# Editing a minibinder against a 2EXR domain-containing protein

The target is a 2EXR domain-containing protein from Mycosphaerellaceae.

Target sequence: MATFTCLPTELRLAIWQYSMPEPRNLILTWTGDDFKSNTPPPYVAHICHEAREEALKQYELTFAARGRRARVLFDFSKDTLYITDDALIMLTPKTLSRIQKLKHFRNDSFMAQKCSS

Starting binder: FKKEFRKKMLQLLDAIDNGASEATIQQLGRDIIHMLLPGASDARLDQAASALIARIRKYREENQ

All structures here are computed models, and the binding outcomes drawn from them are predictions, not measurements.

## D14→N

Q: What happens when D14, in the binder's first helix, trades its negative charge for a neutral amide?

A: Predicted binding is essentially unchanged. Neither aspartate nor asparagine makes a steady contact with the target, which probably explains the indifference. The starting binder remains the template, the best design so far and the one on which the next mutant is built.

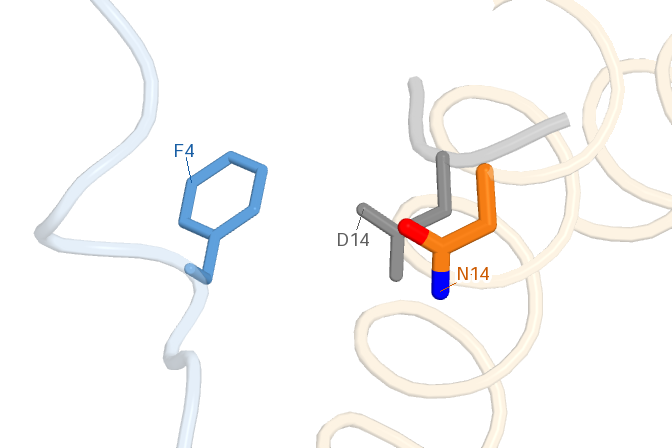
D14→N near target F4, with the old side chain in gray, the new one in orange and target residues in blue. The close-ups each come from a single predicted structure, whose polar contacts are dashed; the text counts only contacts that most of the models share.

## L10→P

Q: How does the binder respond to proline in place of L10, also in helix 1?

A: Computed binding goes up, and this mutant becomes the template. The leucine rests against target F4, whereas the proline meets the neighboring target T3. Proline restricts the backbone and often disturbs a helix, so it may alter how this stretch meets the target's N-terminus, but the contacts alone do not explain the gain.

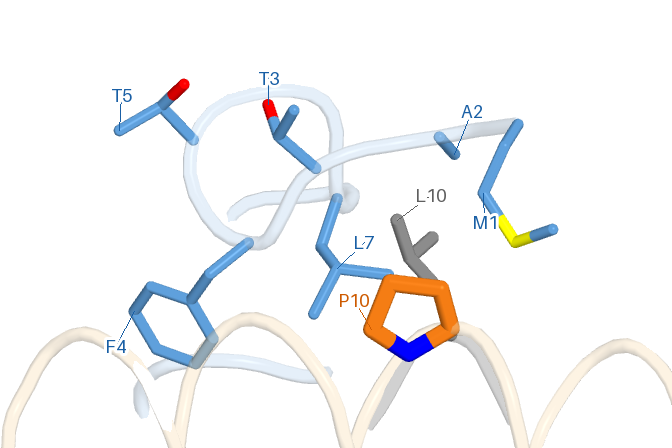
L10→P beside target M1 through T5 and L7.

## P10→W + R55→L

Q: What if that proline becomes a bulky tryptophan while R55, in helix 3, becomes leucine?

A: The mutant scores far below the template and is set aside. In the template, binder P10 touches target T3 and binder R55 lies against target Y18. After the edits, the binder cannot be placed reliably on the target. Added bulk at position 10 or the loss of the long, charged arginine could each be responsible.

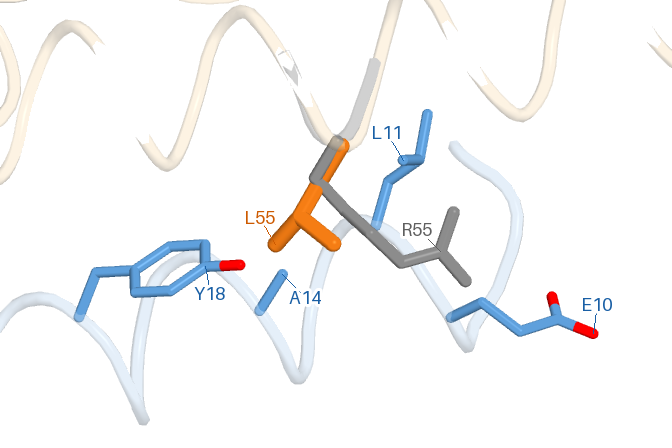
R55→L, laid onto the template's pose, with target E10, L11, A14 and Y18.

## L37→Y

Q: L37 sits in the loop after binder helix 2. What does tyrosine do there?

A: Predicted binding is improved, and the edit is carried forward. Leucine contacts target S19 and P21. Tyrosine lies against target M20 and P21 and hydrogen-bonds to both the backbone and the side chain of target E22. Elsewhere, binder I33 now reaches target Y18, and binder P38 reaches target Y43. This target loop offers polar groups that a leucine side chain cannot engage, a plausible source of the gain.

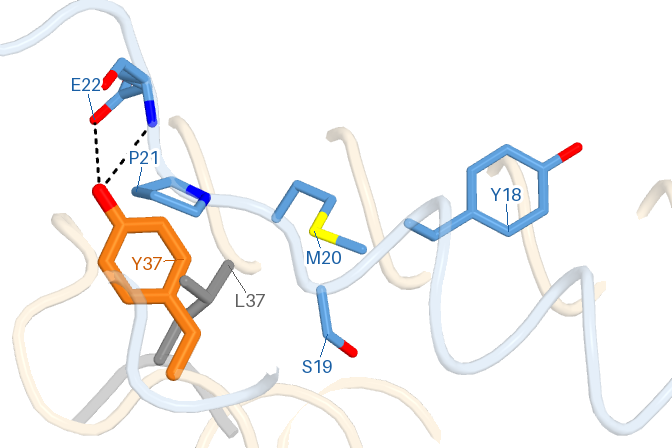
L37→Y alongside target Y18 through E22.

## R55→Q + Y59→F

Q: In binder helix 3, what follows from removing both the charge of R55 and the hydroxyl of Y59?

A: Computed binding goes down sharply, so the template stays. Before the edits, binder R55 leans on target Y18, and binder Y59 covers target P8, E10 and L11. The mutant yields no trustworthy arrangement to compare with these. Both edits look chemically mild, but either one, or the combination, may cause the loss.

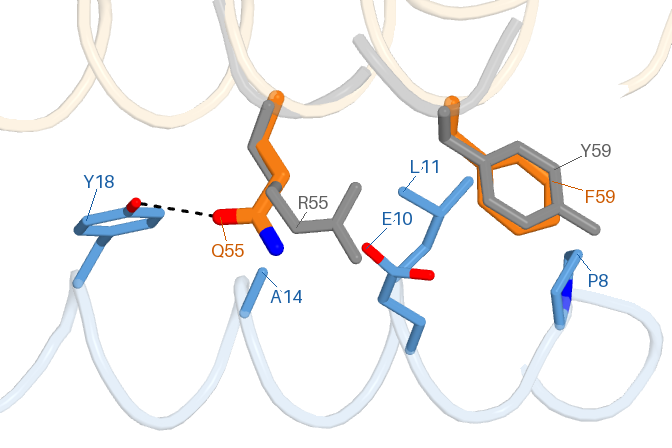
R55→Q + Y59→F with target P8, E10, L11, A14 and Y18.

## K2→I + L36→K

Q: Suppose binder helix 1 loses a lysine at position 2 and helix 2 gains one at position 36. What then?

A: The pair is expected to reduce affinity greatly and is dropped. Binder K2 has no steady partner on the target, while binder L36 nestles among target W16, S19 and I47. Placing a charge in that largely nonpolar patch is the likelier problem, though the edits are not tested separately and the mutant's placement is too uncertain to read.

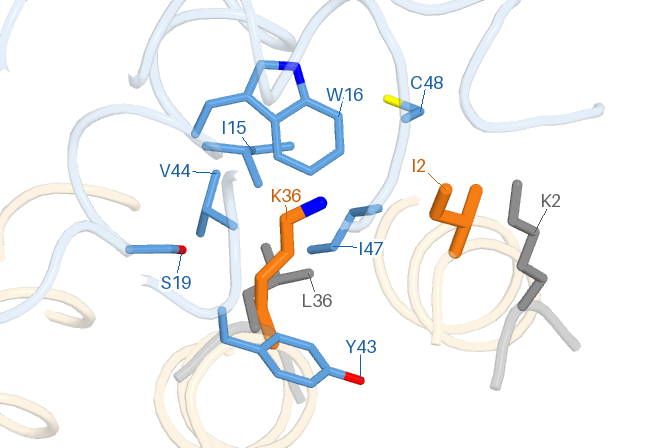
K2→I + L36→K, laid onto the template's pose, with target residues including W16, S19 and I47.

## Y37→D + Y59→F

Q: How does the binder fare with aspartate at loop position 37 and phenylalanine at position 59 in helix 3?

A: It scores far below the template, and neither edit is kept. Binder Y37 hydrogen-bonds to target E22 in the template, and binder Y59 rests on target P8, E10 and L11. The mutant gives no dependable model of the complex. Aspartate might repel target E22, but Y59→F also appears in an earlier large loss, so the missing hydroxyl is a suspect too.

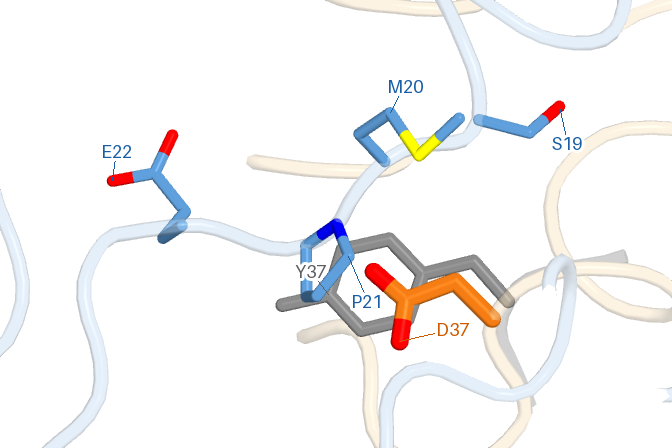
Y37→D near target S19, M20, P21 and E22.

## Y37→N

Q: And if binder position 37 takes asparagine, with nothing else altered?

A: Computed binding goes up, giving a new template. Tyrosine's contacts with target M20, P21 and E22 give way to a hydrogen bond with the backbone of target M20. Tyrosine and asparagine are both neutral, both bond to the target backbone, and both are predicted to outdo leucine. This suggests that a well-placed hydrogen bond matters more here than size.

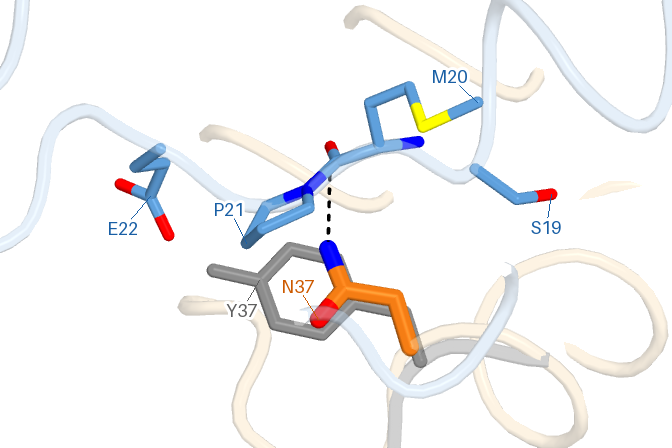
Y37→N against target S19 through E22.

## L36→A

Q: What comes of trimming L36, in binder helix 2, to alanine?

A: Predicted binding is about the same, and the template keeps its leucine. That leucine presses on target W16 and S19, while alanine only grazes target S19, Y43, V44 and I47. Meanwhile, binder N37 gains contact with target S19, including a hydrogen bond to its backbone, which may compensate. A large side chain seems dispensable at position 36.

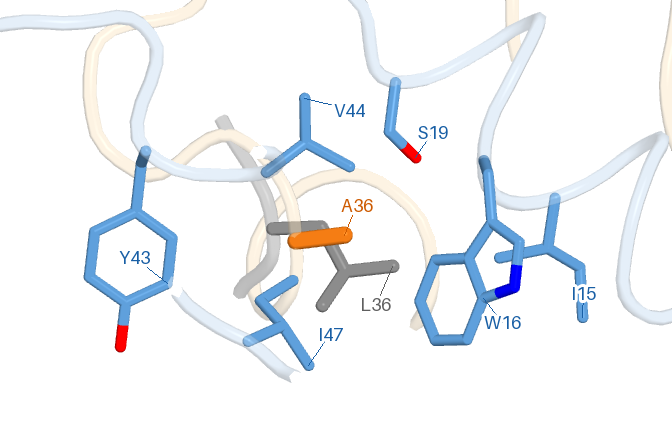
L36→A among target I15, W16, S19, Y43, V44 and I47.

## L12→F + R30→K

Q: What is the effect of phenylalanine at position 12 in binder helix 1, together with lysine at position 30 in helix 2?

A: The mutant scores above the template and replaces it. Neither position contacts the target steadily, before or after. Elsewhere, binder M9 exchanges target L7 for F4, binder R44 loses its hydrogen bond to the backbone of target M20, and binder E62 no longer sits near the like-charged target E10. Relief of that repulsion could help, but the effect appears indirect and cannot be assigned to either edit.

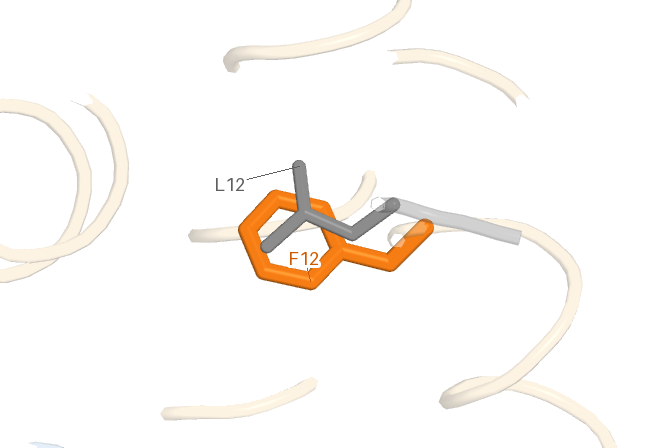
L12→F, with no target residue near enough to be drawn.

## D14→G

Q: Does it matter if binder D14, in helix 1, loses its side chain altogether?

A: Computed binding holds roughly level, and the template is retained. The aspartate only brushes target A2, and glycine has no steady contact. As with asparagine earlier, the result suggests that this side chain contributes little to the interface.

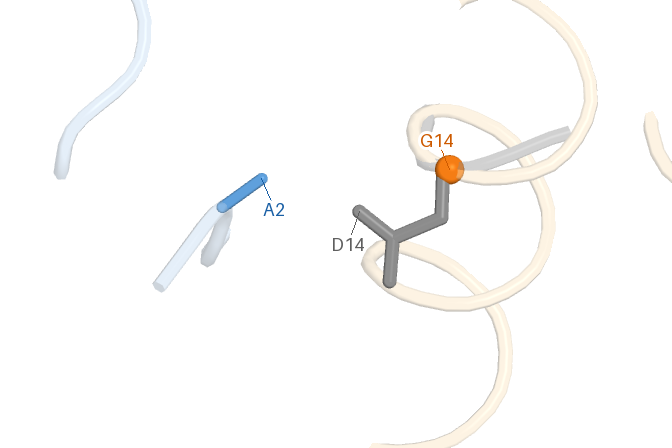
D14→G near target A2.

## I56→L

Q: What happens when I56, in binder helix 3, is swapped for its isomer leucine?

A: The mutant scores about even with the template, so isoleucine stays. Both side chains sit against target L11, and in the mutant binder R55 touches that residue too. This nonpolar contact apparently accepts either branching pattern when the size is preserved.

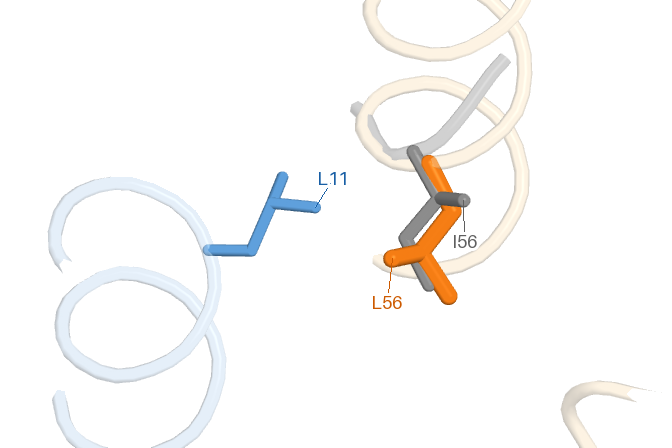
I56→L beside target L11.

## R55→P

Q: How does proline fare in place of R55, within binder helix 3?

A: Predicted binding is reduced, and the edit is discarded. In the current template, the arginine forms a salt bridge with target E10. Proline touches target E10 and L11 but has no charge to pair. The binder also shifts: its F1 moves from target I47 to Y43, its F5 and M9 lose target F4 and I15 respectively, and its F12 and L13 pick up target I15 and T3. Both the lost salt bridge and strain in the helix may contribute.

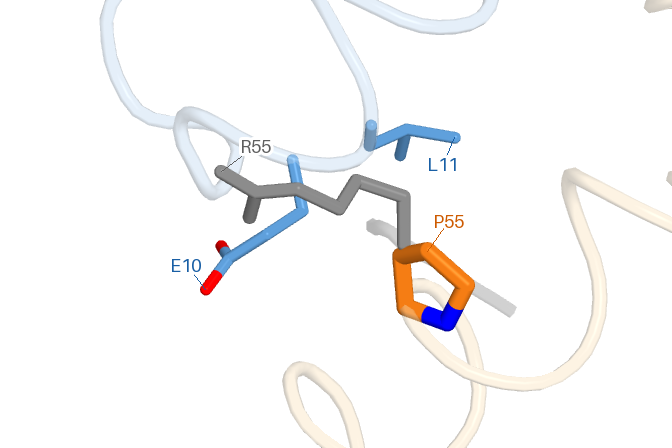
R55→P with target E10 and L11, the old binder laid onto the new pose.

## A40→E

Q: What does glutamate do at position 40, in the loop leading to binder helix 3?

A: Computed binding goes down, so alanine is kept. The alanine makes only glancing contact with target E22, whereas glutamate brings a negative charge right up to it. Hydrogen bonds disappear from binder N37, S41 and R44 to target M20, E22 and Y18 respectively. Binder R44 gains a salt bridge with target E22, and binder N37 touches target P21, but repulsion and the lost bonds seem to outweigh these additions.

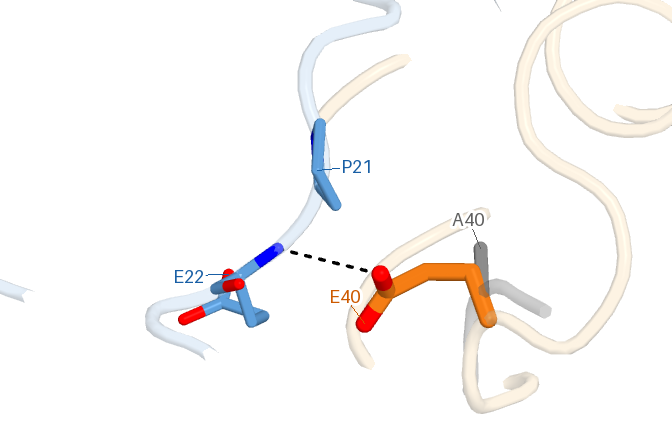
A40→E next to target P21 and E22.

## R44→K

Q: What if R44, in binder helix 3, keeps its positive charge but becomes lysine?

A: Predicted binding is effectively unchanged, and the template stands. Arginine lies along target E22 and hydrogen-bonds to the backbone of target Y18. Lysine preserves only the contact with E22, so that particular hydrogen bond appears expendable.

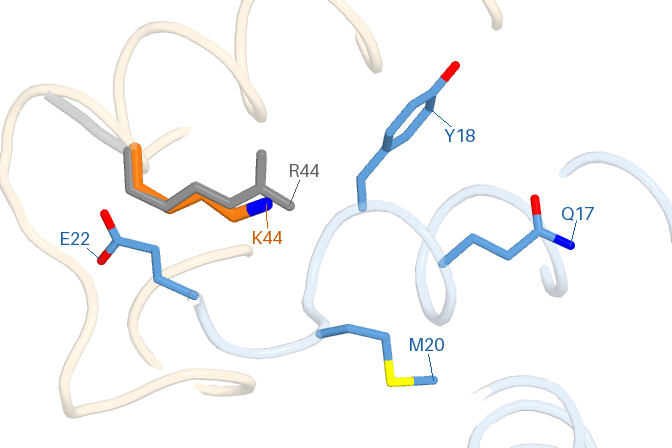
R44→K with target Q17, Y18, M20 and E22.

## R55→M + I56→V

Q: How does binder helix 3 take to methionine at position 55 and valine at position 56?

A: These edits are expected to reduce affinity by a wide margin, and neither is adopted. Methionine settles against target L11 and A14, giving up arginine's salt bridge with target E10. Valine scarcely reaches target L11, where the larger isoleucine rests. Binder L13 also loses target L7, and binder Y59 loses target E10. Charge pairing and nonpolar packing weaken together, so their shares of the loss are unknown.

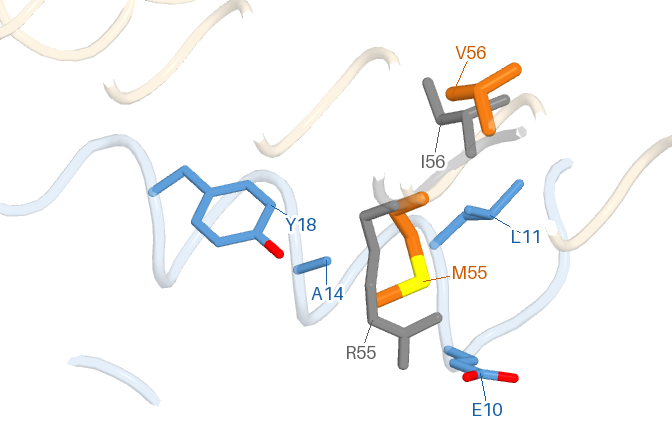
R55→M + I56→V facing target E10, L11, A14 and Y18.

## L36→N + A48→V

Q: What results from a polar asparagine at position 36 in binder helix 2, plus valine at position 48 in helix 3?

A: The mutant scores below the template and is left behind. Unlike leucine, asparagine misses target W16, although it hydrogen-bonds to target S19 and touches I47. Valine meets target Y18 as alanine does, while binder R44 loses its bond to that residue's backbone. Since alanine is tolerated at position 36, any cost there probably comes from polarity more than from lost packing. Valine's extra bulk could also be responsible.

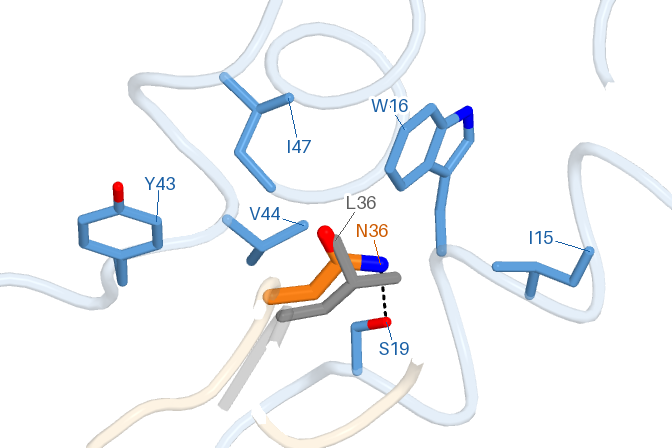
L36→N among target I15, W16, S19, Y43, V44 and I47.

## L52→W

Q: What happens when L52, in binder helix 3, grows into tryptophan?

A: Computed binding goes down steeply, and leucine stays. Both residues contact target I15 and Y18, but the surroundings change. Binder L36 gains target I47, while binder P10, I33 and Y59 lose target A2, Y18 and E10 respectively. Such scattered losses suggest that the large ring keeps the rest of the binder from seating closely.

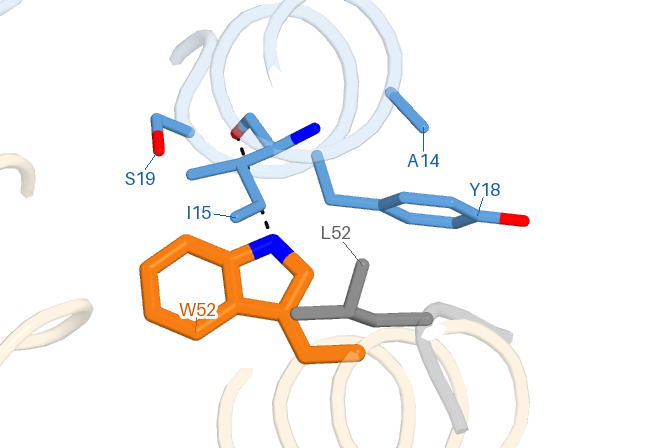
L52→W against target A14, I15, Y18 and S19.

## The resulting design

The best design overall carries L10→P + L12→F + R30→K + L37→N, with position 37 reached by way of tyrosine. Its predicted binding is far above that of the starting binder, and its interface is modeled with confidence.

Final binder: FKKEFRKKMPQFLDAIDNGASEATIQQLGKDIIHMLNPGASDARLDQAASALIARIRKYREENQ

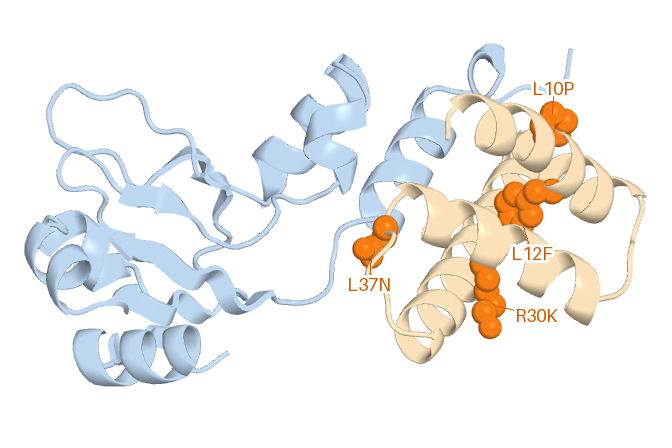
The whole final complex, with the target in pale blue, the binder in pale orange and the side chains that differ from the start as orange spheres.

## What this target wants from a binder

The predictions favor a binder whose helix 3 fits closely along target E10, L11, I15 and Y18. Binder A48, A51 and L52 gather around target Y18, with leucine strongly preferred to tryptophan at position 52. Isoleucine or leucine at binder position 56 covers target L11. Binder R55, paired with target E10, and binder Y59 are best kept: every mutant that alters them scores lower, although most carry another edit as well.

Opposite target M20 through E22, the models favor a neutral hydrogen-bonding side chain at binder position 37, especially asparagine, and accept arginine or lysine at 44. Binder position 36, near target W16 and S19, does best with a nonpolar residue, either leucine or alanine. Proline at binder position 10 and the pairing of F12 with K30 are also favored, for reasons the contacts leave unclear.

The predictions argue against glutamate at binder position 40, tryptophan at 52 and proline at 55. More tentatively, because the evidence comes from paired edits, they also discourage aspartate at 37 and a charged or polar side chain at 36.